The surface that this minibinder covered on its target, a eukaryotic Trm112p-like protein, ran along a short helix near the N terminus and the loop after it. Another helix flanked one side and a loop near the C terminus flanked the other, giving a largely hydrophobic patch with polar and charged edges.

The target's sequence was: MRLLSHNLLQCNAKNCTQNNFPLAIKVDKSQIIKCEYRKEALQKLIPKLDWPALSCTVHDLGEKNFPDQFTQDLIENEDFMKQLHTIIMETHIITGKLVCPNCQRNYPIVNGIPNMILNDDEI

The binder, which met this surface mainly with its second and third helices, began as: NKKKKKRRKRIKKRIKKLLKEAKKLKRIQKMLEMVLEMFEGFPDDPSVLDEIEWLLDEAENMRKRQ

Folding the sequences together gives this model.
Amino acid sequence: MRLLSHNLLQCNAKNCTQNNFPLAIKVDKSQIIKCEYRKEALQKLIPKLDWPALSCTVHDLGEKNFPDQFTQDLIENEDFMKQLHTIIMETHIITGKLVCPNCQRNYPIVNGIPNMILNDDEI
Amino acid sequence: NKKKKKRRKRIKKRIKKLLKEAKKLKRIQKMLEMVLEMFEGFPDDPSVLDEIEWLLDEAENMRKRQ
């Protein structure tokens, strides 16, 4: 699971309707997997990101320098754009779990894929 | 009076259910808009295409759970 994709995932539990995004990440194994840097593609992804969720997640994973807010002048900073690429495109959670901060529902991550499927009594 | 109160309760429950479903559809739309940008930006990267495919599977699962 790329951190880009984590930014799209919210709790699926039936009555979990608030404080259910972003999901907390409990990492057992993570990996940097190189991907071609494409600045123009990253620029188009940026407005689709929930930046507060991304910055919170990145800080919790140990990168304290990541900006709390996106500002347009950051695009001119090549060190920042390469950092963003590494974080959202190259940082993979291979094994672990996602945890809803509201209802504590766990979603296991196995072989880089989170299982977001619920049991029948959870839908 | 008692019948009017029951009708209002049923209508409120229907409104809440449909609002919950509308929020889920907005989540699916946001997911697909990001997936489209990923595909347009990285069309030849097999690892990105693999990521797109499981995100599409998740979007379909969310829709089926309506």

Every structure and outcome here came from a prediction model, not a measurement, and real binding may differ. At each step, a script made replacements in the working design, meaning the best one so far.

## Step 1: Position 62

We began with M to Y at position 62, in the binder's third helix, where methionine only grazed target N12. According to the structural model, this increased binding, and the variant became the working design.

Tyrosine also just grazed N12, so its own contacts did not explain the gain. Small shifts elsewhere may have contributed: binder R27 gained a hydrogen bond to the backbone of target C11, and binder M34 reached target L45, although contacts with target K14 and L118 were lost.

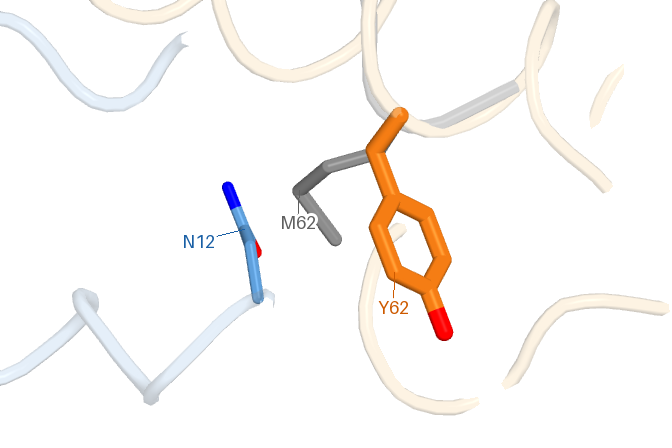
M to Y at position 62 beside target N12, with the old side chain gray, the new one orange and the target blue. Only one of the repeated predictions is pictured each time, with dashes for its possible hydrogen bonds; the description keeps to bonds found in a majority of the models.

## Step 2: Position 42

Next came F to M at position 42, in the loop between the binder's second and third helices. The ring had rested against target C35, R38, A41 and M89. The computed verdict was roughly neutral, and phenylalanine stayed.

Methionine touched only M89, which suggested that the ring's wider contacts were dispensable.

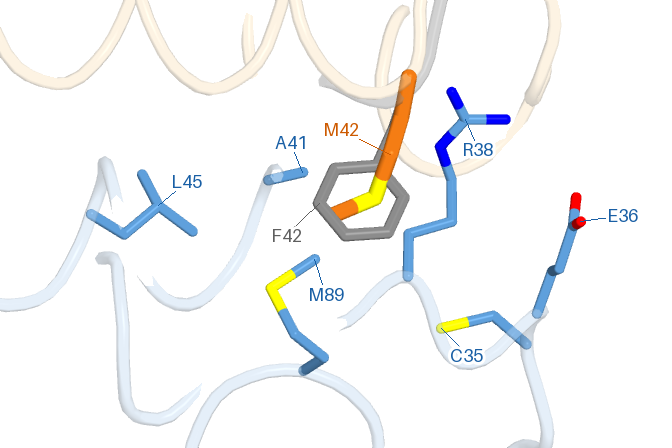
F to M at position 42, among target C35, R38, A41 and M89.

## Step 3: Position 27

In the second helix, the replacement was R to L at position 27. Arginine had lain against target Q10, hydrogen bonding to N12 and to the backbone of Q10 and C11. As a result of the replacement, predicted affinity fell sharply, and it was discarded.

Leucine still touched Q10, but its short hydrocarbon chain offered nothing in place of those bonds. Losing the reach to N12 probably mattered.

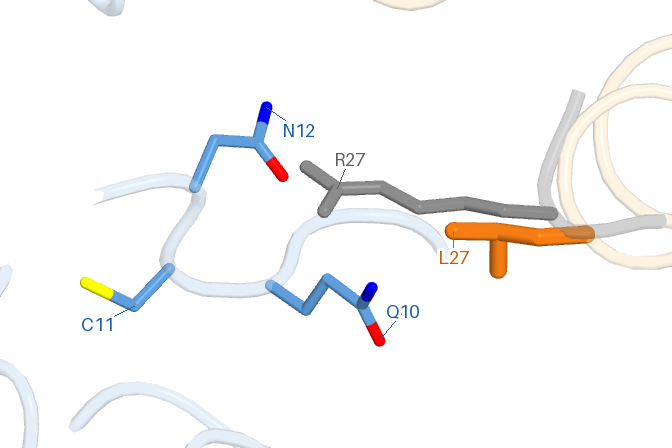
R to L at position 27, beside target Q10, C11 and N12.

## Step 4: Position 27

R to E at position 27 reversed the charge facing that same target loop, Q10 to N12. The prediction was that this probably impaired binding severely, so arginine remained.

Glutamate merely brushed Q10. It cannot donate hydrogen bonds to backbone carbonyls, and its negative charge likely suited them poorly.

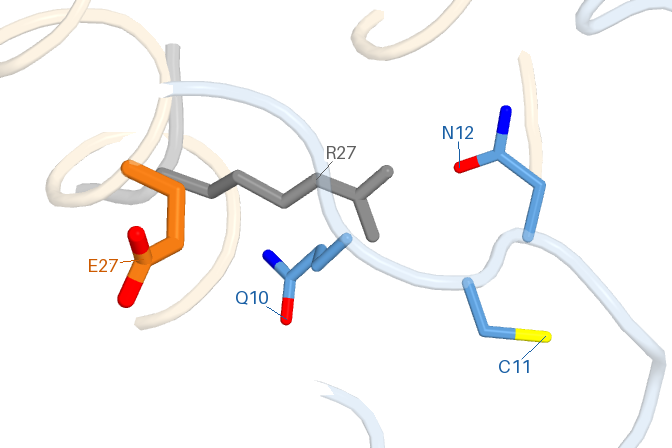
R to E at position 27, with target Q10, C11 and N12.

## Step 5: Position 55

L to T at position 55 changed a third-helix residue that sat against target S5 and L8. Introducing it gave us no real shift in modelled binding, and leucine was kept.

The smaller threonine hardly reached either residue, and binder M31 lost contact with target L8. Close packing here was apparently not essential.

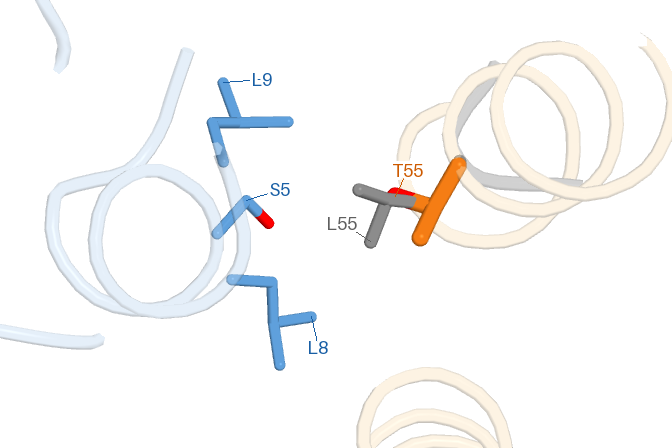
L to T at position 55, near target S5, L8 and L9.

## Step 6: Position 58

One turn along came E to N at position 58. Glutamate had hydrogen bonded to target N12 and leaned on M116. Following this replacement, the target was expected to be bound about as well as by the working design, which stood unchanged.

Asparagine preserved both interactions, suggesting that neither needed a negative charge.

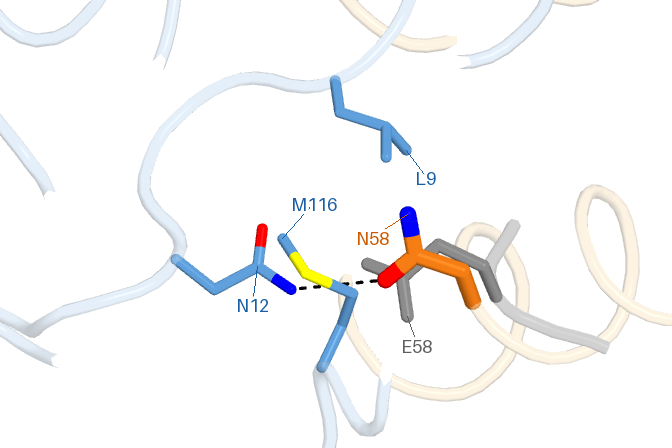
E to N at position 58, with target L9, N12 and M116.

## Step 7: Position 31

M to Y at position 31 put a ring in the second helix, where methionine had touched target L8. According to the structural model, binding decreased, and tyrosine was dropped.

The ring still met L8, but binder R27 lost its bond to target C11, and binder E33 its salt bridge to target K48. The added bulk may have nudged the helix out of place.

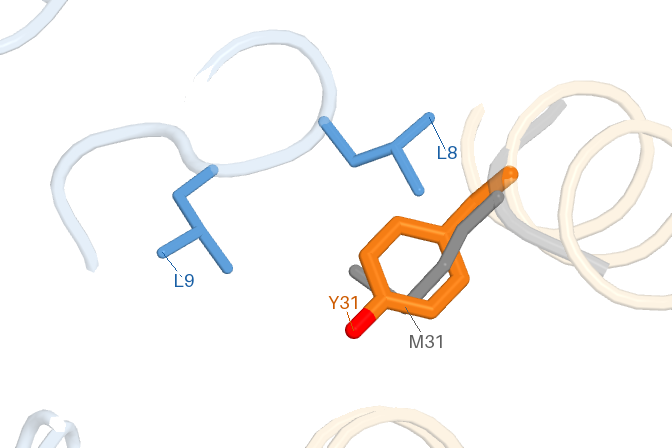
M to Y at position 31, next to target L8 and L9.

## Step 8: Positions 51 and 65

This step paired E to K at position 51 with R to Q at position 65, both in the third helix. Glutamate had formed a salt bridge with target R2 and hydrogen bonds to its backbone and to S5, while arginine had touched target I123. The computed verdict was a heavy loss, and neither was kept.

The model could not place the binder reliably, so there were no new contacts to read. Repulsion between lysine and target R2 was a plausible cause, though the pairing left that unproven.

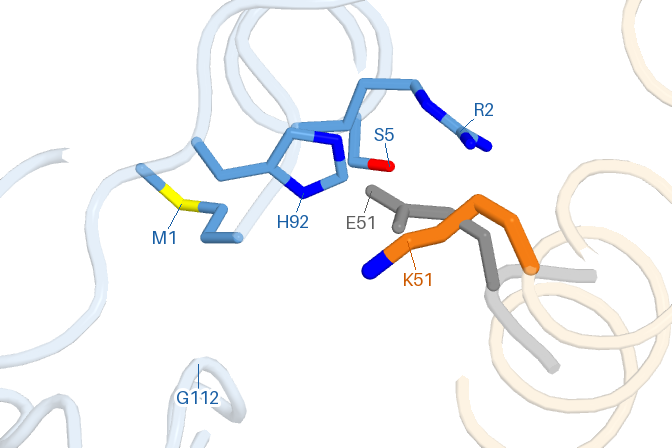
E to K at position 51, near target M1, R2, S5 and H92.

## Step 9: Positions 27 and 51

Here R to F at position 27 accompanied E to K at position 51. The old residues had held the target's Q10 to N12 loop and its R2 and S5, respectively. As a result of the pair, predicted affinity dropped steeply, and both were rejected.

Again the binder's placement was uncertain. The shared lysine strengthened the suspicion of a charge clash, but phenylalanine could also have contributed.

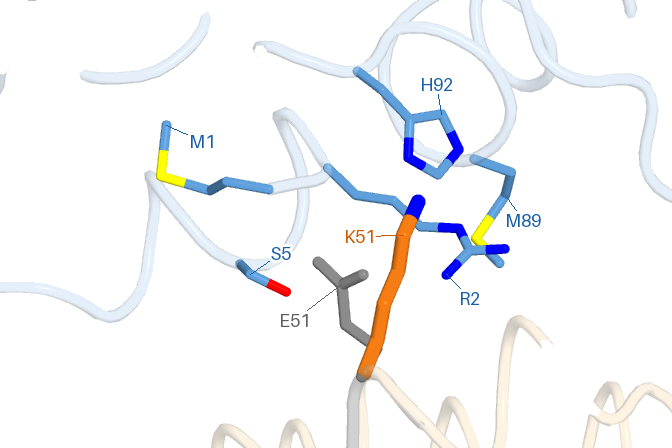
E to K at position 51, overlaid on the working design's pose, with target R2, S5, M89 and H92.

## Step 10: Positions 27 and 42

R to K at position 27 came with F to Y at position 42. Arginine had bonded to target Q10, C11 and N12, and phenylalanine had nestled among target C35, R38, A41 and M89. In the model, the pair probably made little difference to binding, and it was not adopted.

Lysine lost the Q10 backbone bond but still contacted the same residues, and tyrosine retained the ring's contacts. Each seemed a close chemical stand-in.

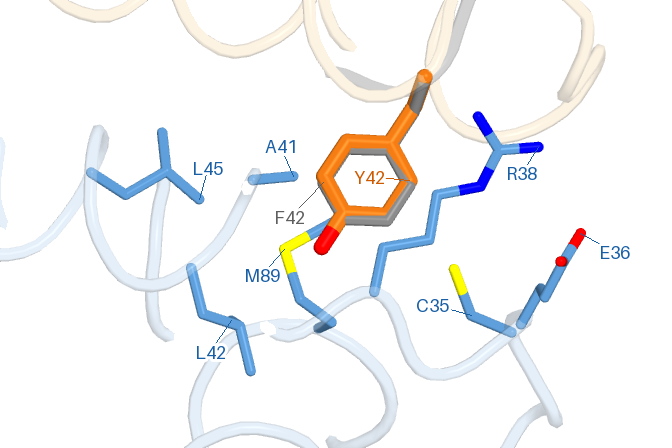
F to Y at position 42, among target C35, R38, A41 and M89.

## Step 11: Position 62

Y to H at position 62 exchanged the ring that lightly touched target N12. Introducing histidine gave us a large decline in predicted binding, so tyrosine stayed.

Histidine actually hydrogen bonded to N12, while binder R27 lost its bond to target C11. Perhaps the smaller, more polar ring supported this loop less well. Remember that a new hydrogen bond need not help, since both partners must give up water to form it.

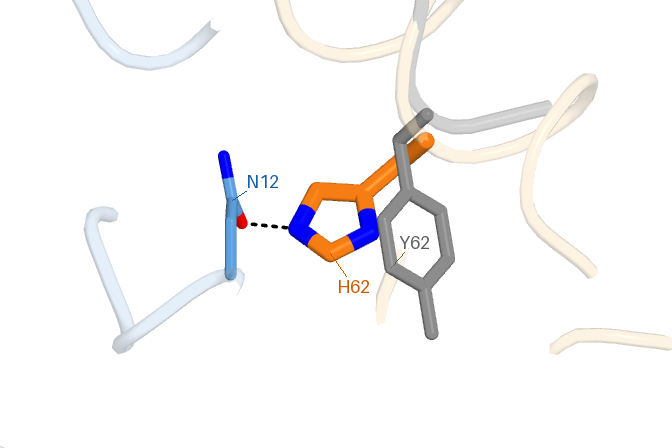
Y to H at position 62, beside target N12.

## Step 12: Position 27

R to Q at position 27 put a neutral amide where arginine had spanned target Q10 to N12. Following this replacement, the target was expected to be bound less well than by the working design, which kept arginine.

Glutamine touched Q10 and bonded to the backbone of target L8 instead. That may have partly offset losing C11 and N12, making the cost smaller than with leucine or glutamate.

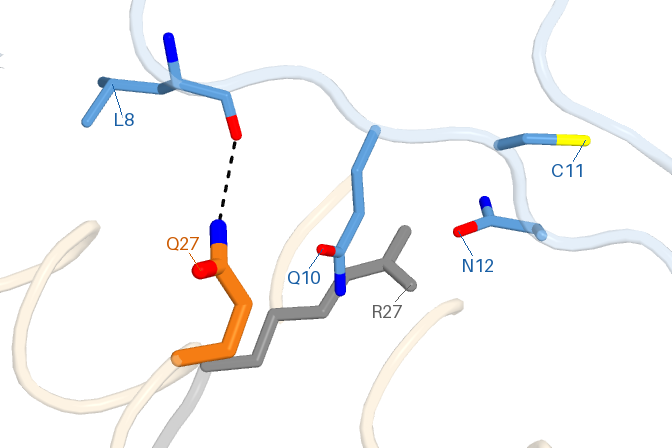
R to Q at position 27, with target L8, Q10, C11 and N12.

## Step 13: Positions 27 and 65

Then came R to K at both positions 27 and 65, whose arginines had contacted the target's Q10 to N12 loop and I123, respectively. According to the structural model, binding was essentially unaffected, and the working design stood.

Binder K27 kept only the hydrogen bond to target N12, and binder K65 skimmed target L118 and I123. This hinted that reaching N12 mattered more than bonding to the loop's backbone.

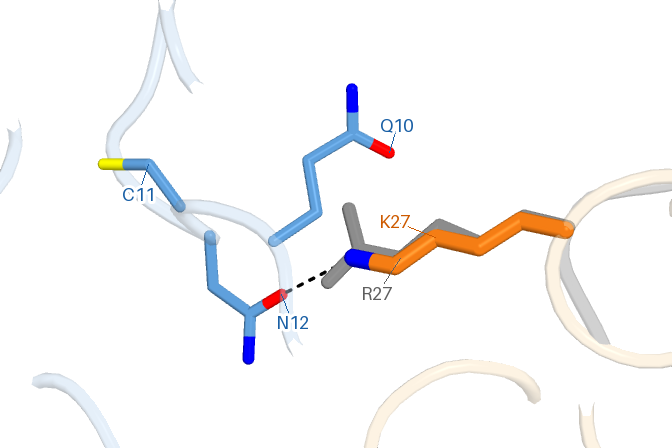
R to K at position 27, beside target Q10, C11 and N12.

## Step 14: Positions 31 and 38

M to R at position 31 was combined with M to F at position 38. These second-helix methionines had covered target L8 and L4, respectively. The predicted verdict was a large loss, and both methionines stayed.

The new arginine bonded to target Q10 and the L8 backbone, and phenylalanine touched target L4 and M89. Meanwhile, binder R27 lost its bonds to target C11 and N12. Crowding was a possible cause, but neither replacement could be blamed alone.

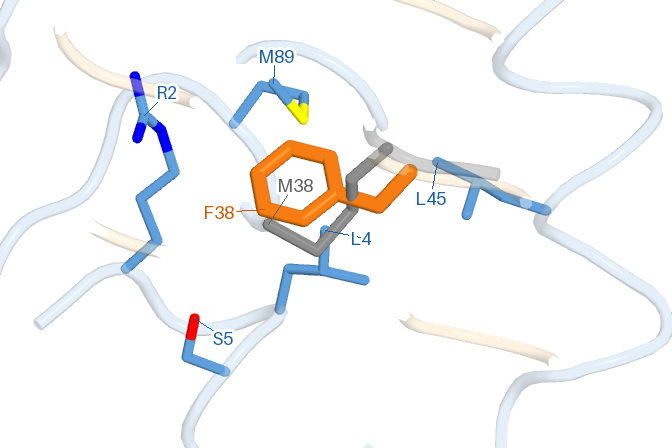
M to F at position 38, near target L4, L45 and M89.

## Step 15: Position 34

M to A at position 34 shortened a second-helix side chain lying among target L4, L8, L45, K48 and L49. As a result, computed affinity decreased, and methionine was retained.

Alanine reached only L8, probably leaving this leucine-rich hollow underfilled.

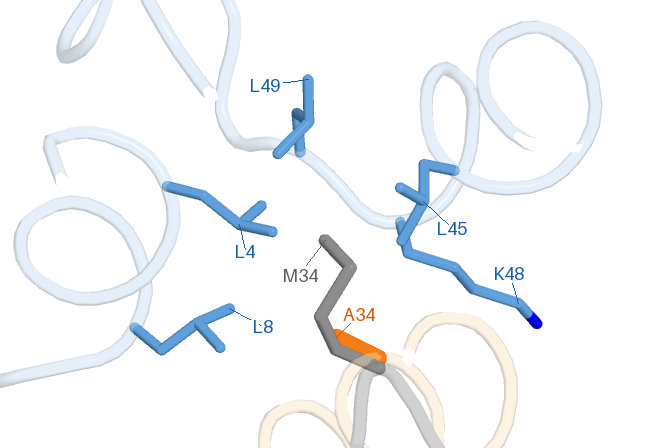
M to A at position 34, among target L4, L8, L45, K48 and L49.

## Step 16: Positions 27 and 31

R to Y at position 27 arrived with M to I at position 31. Arginine had hydrogen bonded along target Q10 to N12, and methionine had rested on target L8. By the model's estimate, the pair probably improved binding, and both entered the working design.

Tyrosine lay across target L9, Q10 and N12, while isoleucine scarcely met L8. Binder K30 now bonded to the backbone of target L8, and binder Y62 settled against target N12, although binder E58 lost its bond there. Broad packing seemed to substitute for arginine's hydrogen bonds, but the credit belonged to the pair.

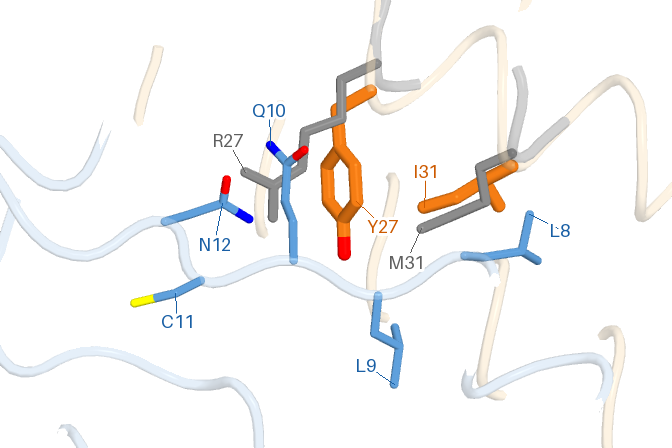
R to Y at position 27 and M to I at position 31, along target L8 to N12.

## Step 17: Position 31

I to W at position 31 enlarged a side chain that was only just touching target L8. Introducing it gave us a steep decline in modelled binding, so isoleucine remained.

Tryptophan pressed on target L8 and L9. Binder Y27 traded its packing on target L9 and N12 for backbone hydrogen bonds, and binder K30 lost its bond to L8. As with tyrosine here, bulk appeared to displace the neighbours.

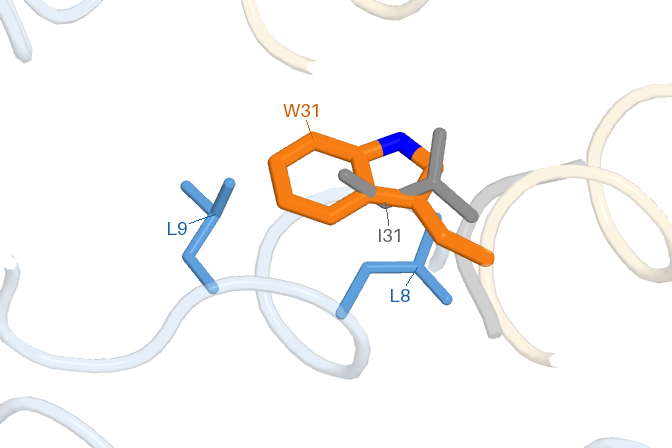
I to W at position 31, next to target L8 and L9.

## Step 18: Positions 58 and 62

E to W at position 58 was paired with Y to N at position 62. The old residues had leaned on target M116 and N12, respectively. Following these replacements, the target was expected to be bound far more weakly than by the working design, and neither was kept.

Tryptophan touched target L9 and M116, asparagine bonded to N12, and binder Y27 again lost its packing on L9 and N12. The asparagine recalled the earlier histidine, though the tryptophan's bulk could equally have been responsible.

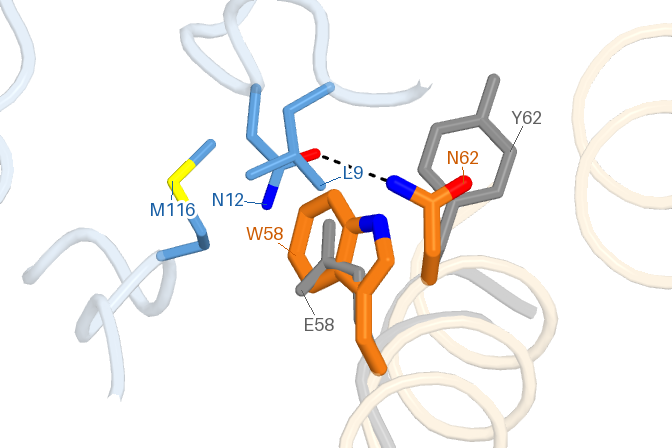
E to W at position 58 and Y to N at position 62, with target L9, N12 and M116.

## What the predictions favored

The best design came from step 16. It carried Y27, I31 and Y62 and was predicted to bind far better than the starting design, with a confidently modelled interface.

Its sequence was: NKKKKKRRKRIKKRIKKLLKEAKKLKYIQKILEMVLEMFEGFPDDPSVLDEIEWLLDEAENYRKRQ

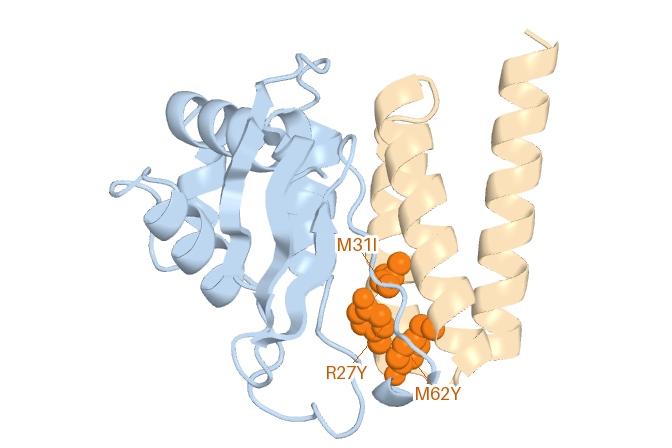
The whole final complex, with the target pale blue, the binder pale orange and the changed side chains as orange spheres.

At the target's L8 to N12 stretch, the predictions favored a side chain at binder position 27 that reached N12: arginine, lysine or, best of those tried, tyrosine paired with a compact isoleucine at 31. Tyrosine was also preferred at binder position 62. For the target's leucine-rich hollow, they favored a long hydrophobic methionine at binder position 34. Opposite target R2, they appeared to favor glutamate at 51, though it was never changed alone.

Binder M38 and W54 supplied further hydrophobic contact, but the first was changed only in a pair and the second never. Binder positions 42, 55, 58 and 65 tolerated modest replacements.

The predictions argued against leucine, glutamate or glutamine at binder position 27, large rings at 31, alanine at 34, small polar residues at 62 and, most likely, a positive charge at 51. Added contacts repeatedly failed to help when neighbouring binder residues lost their hold on the target's loop.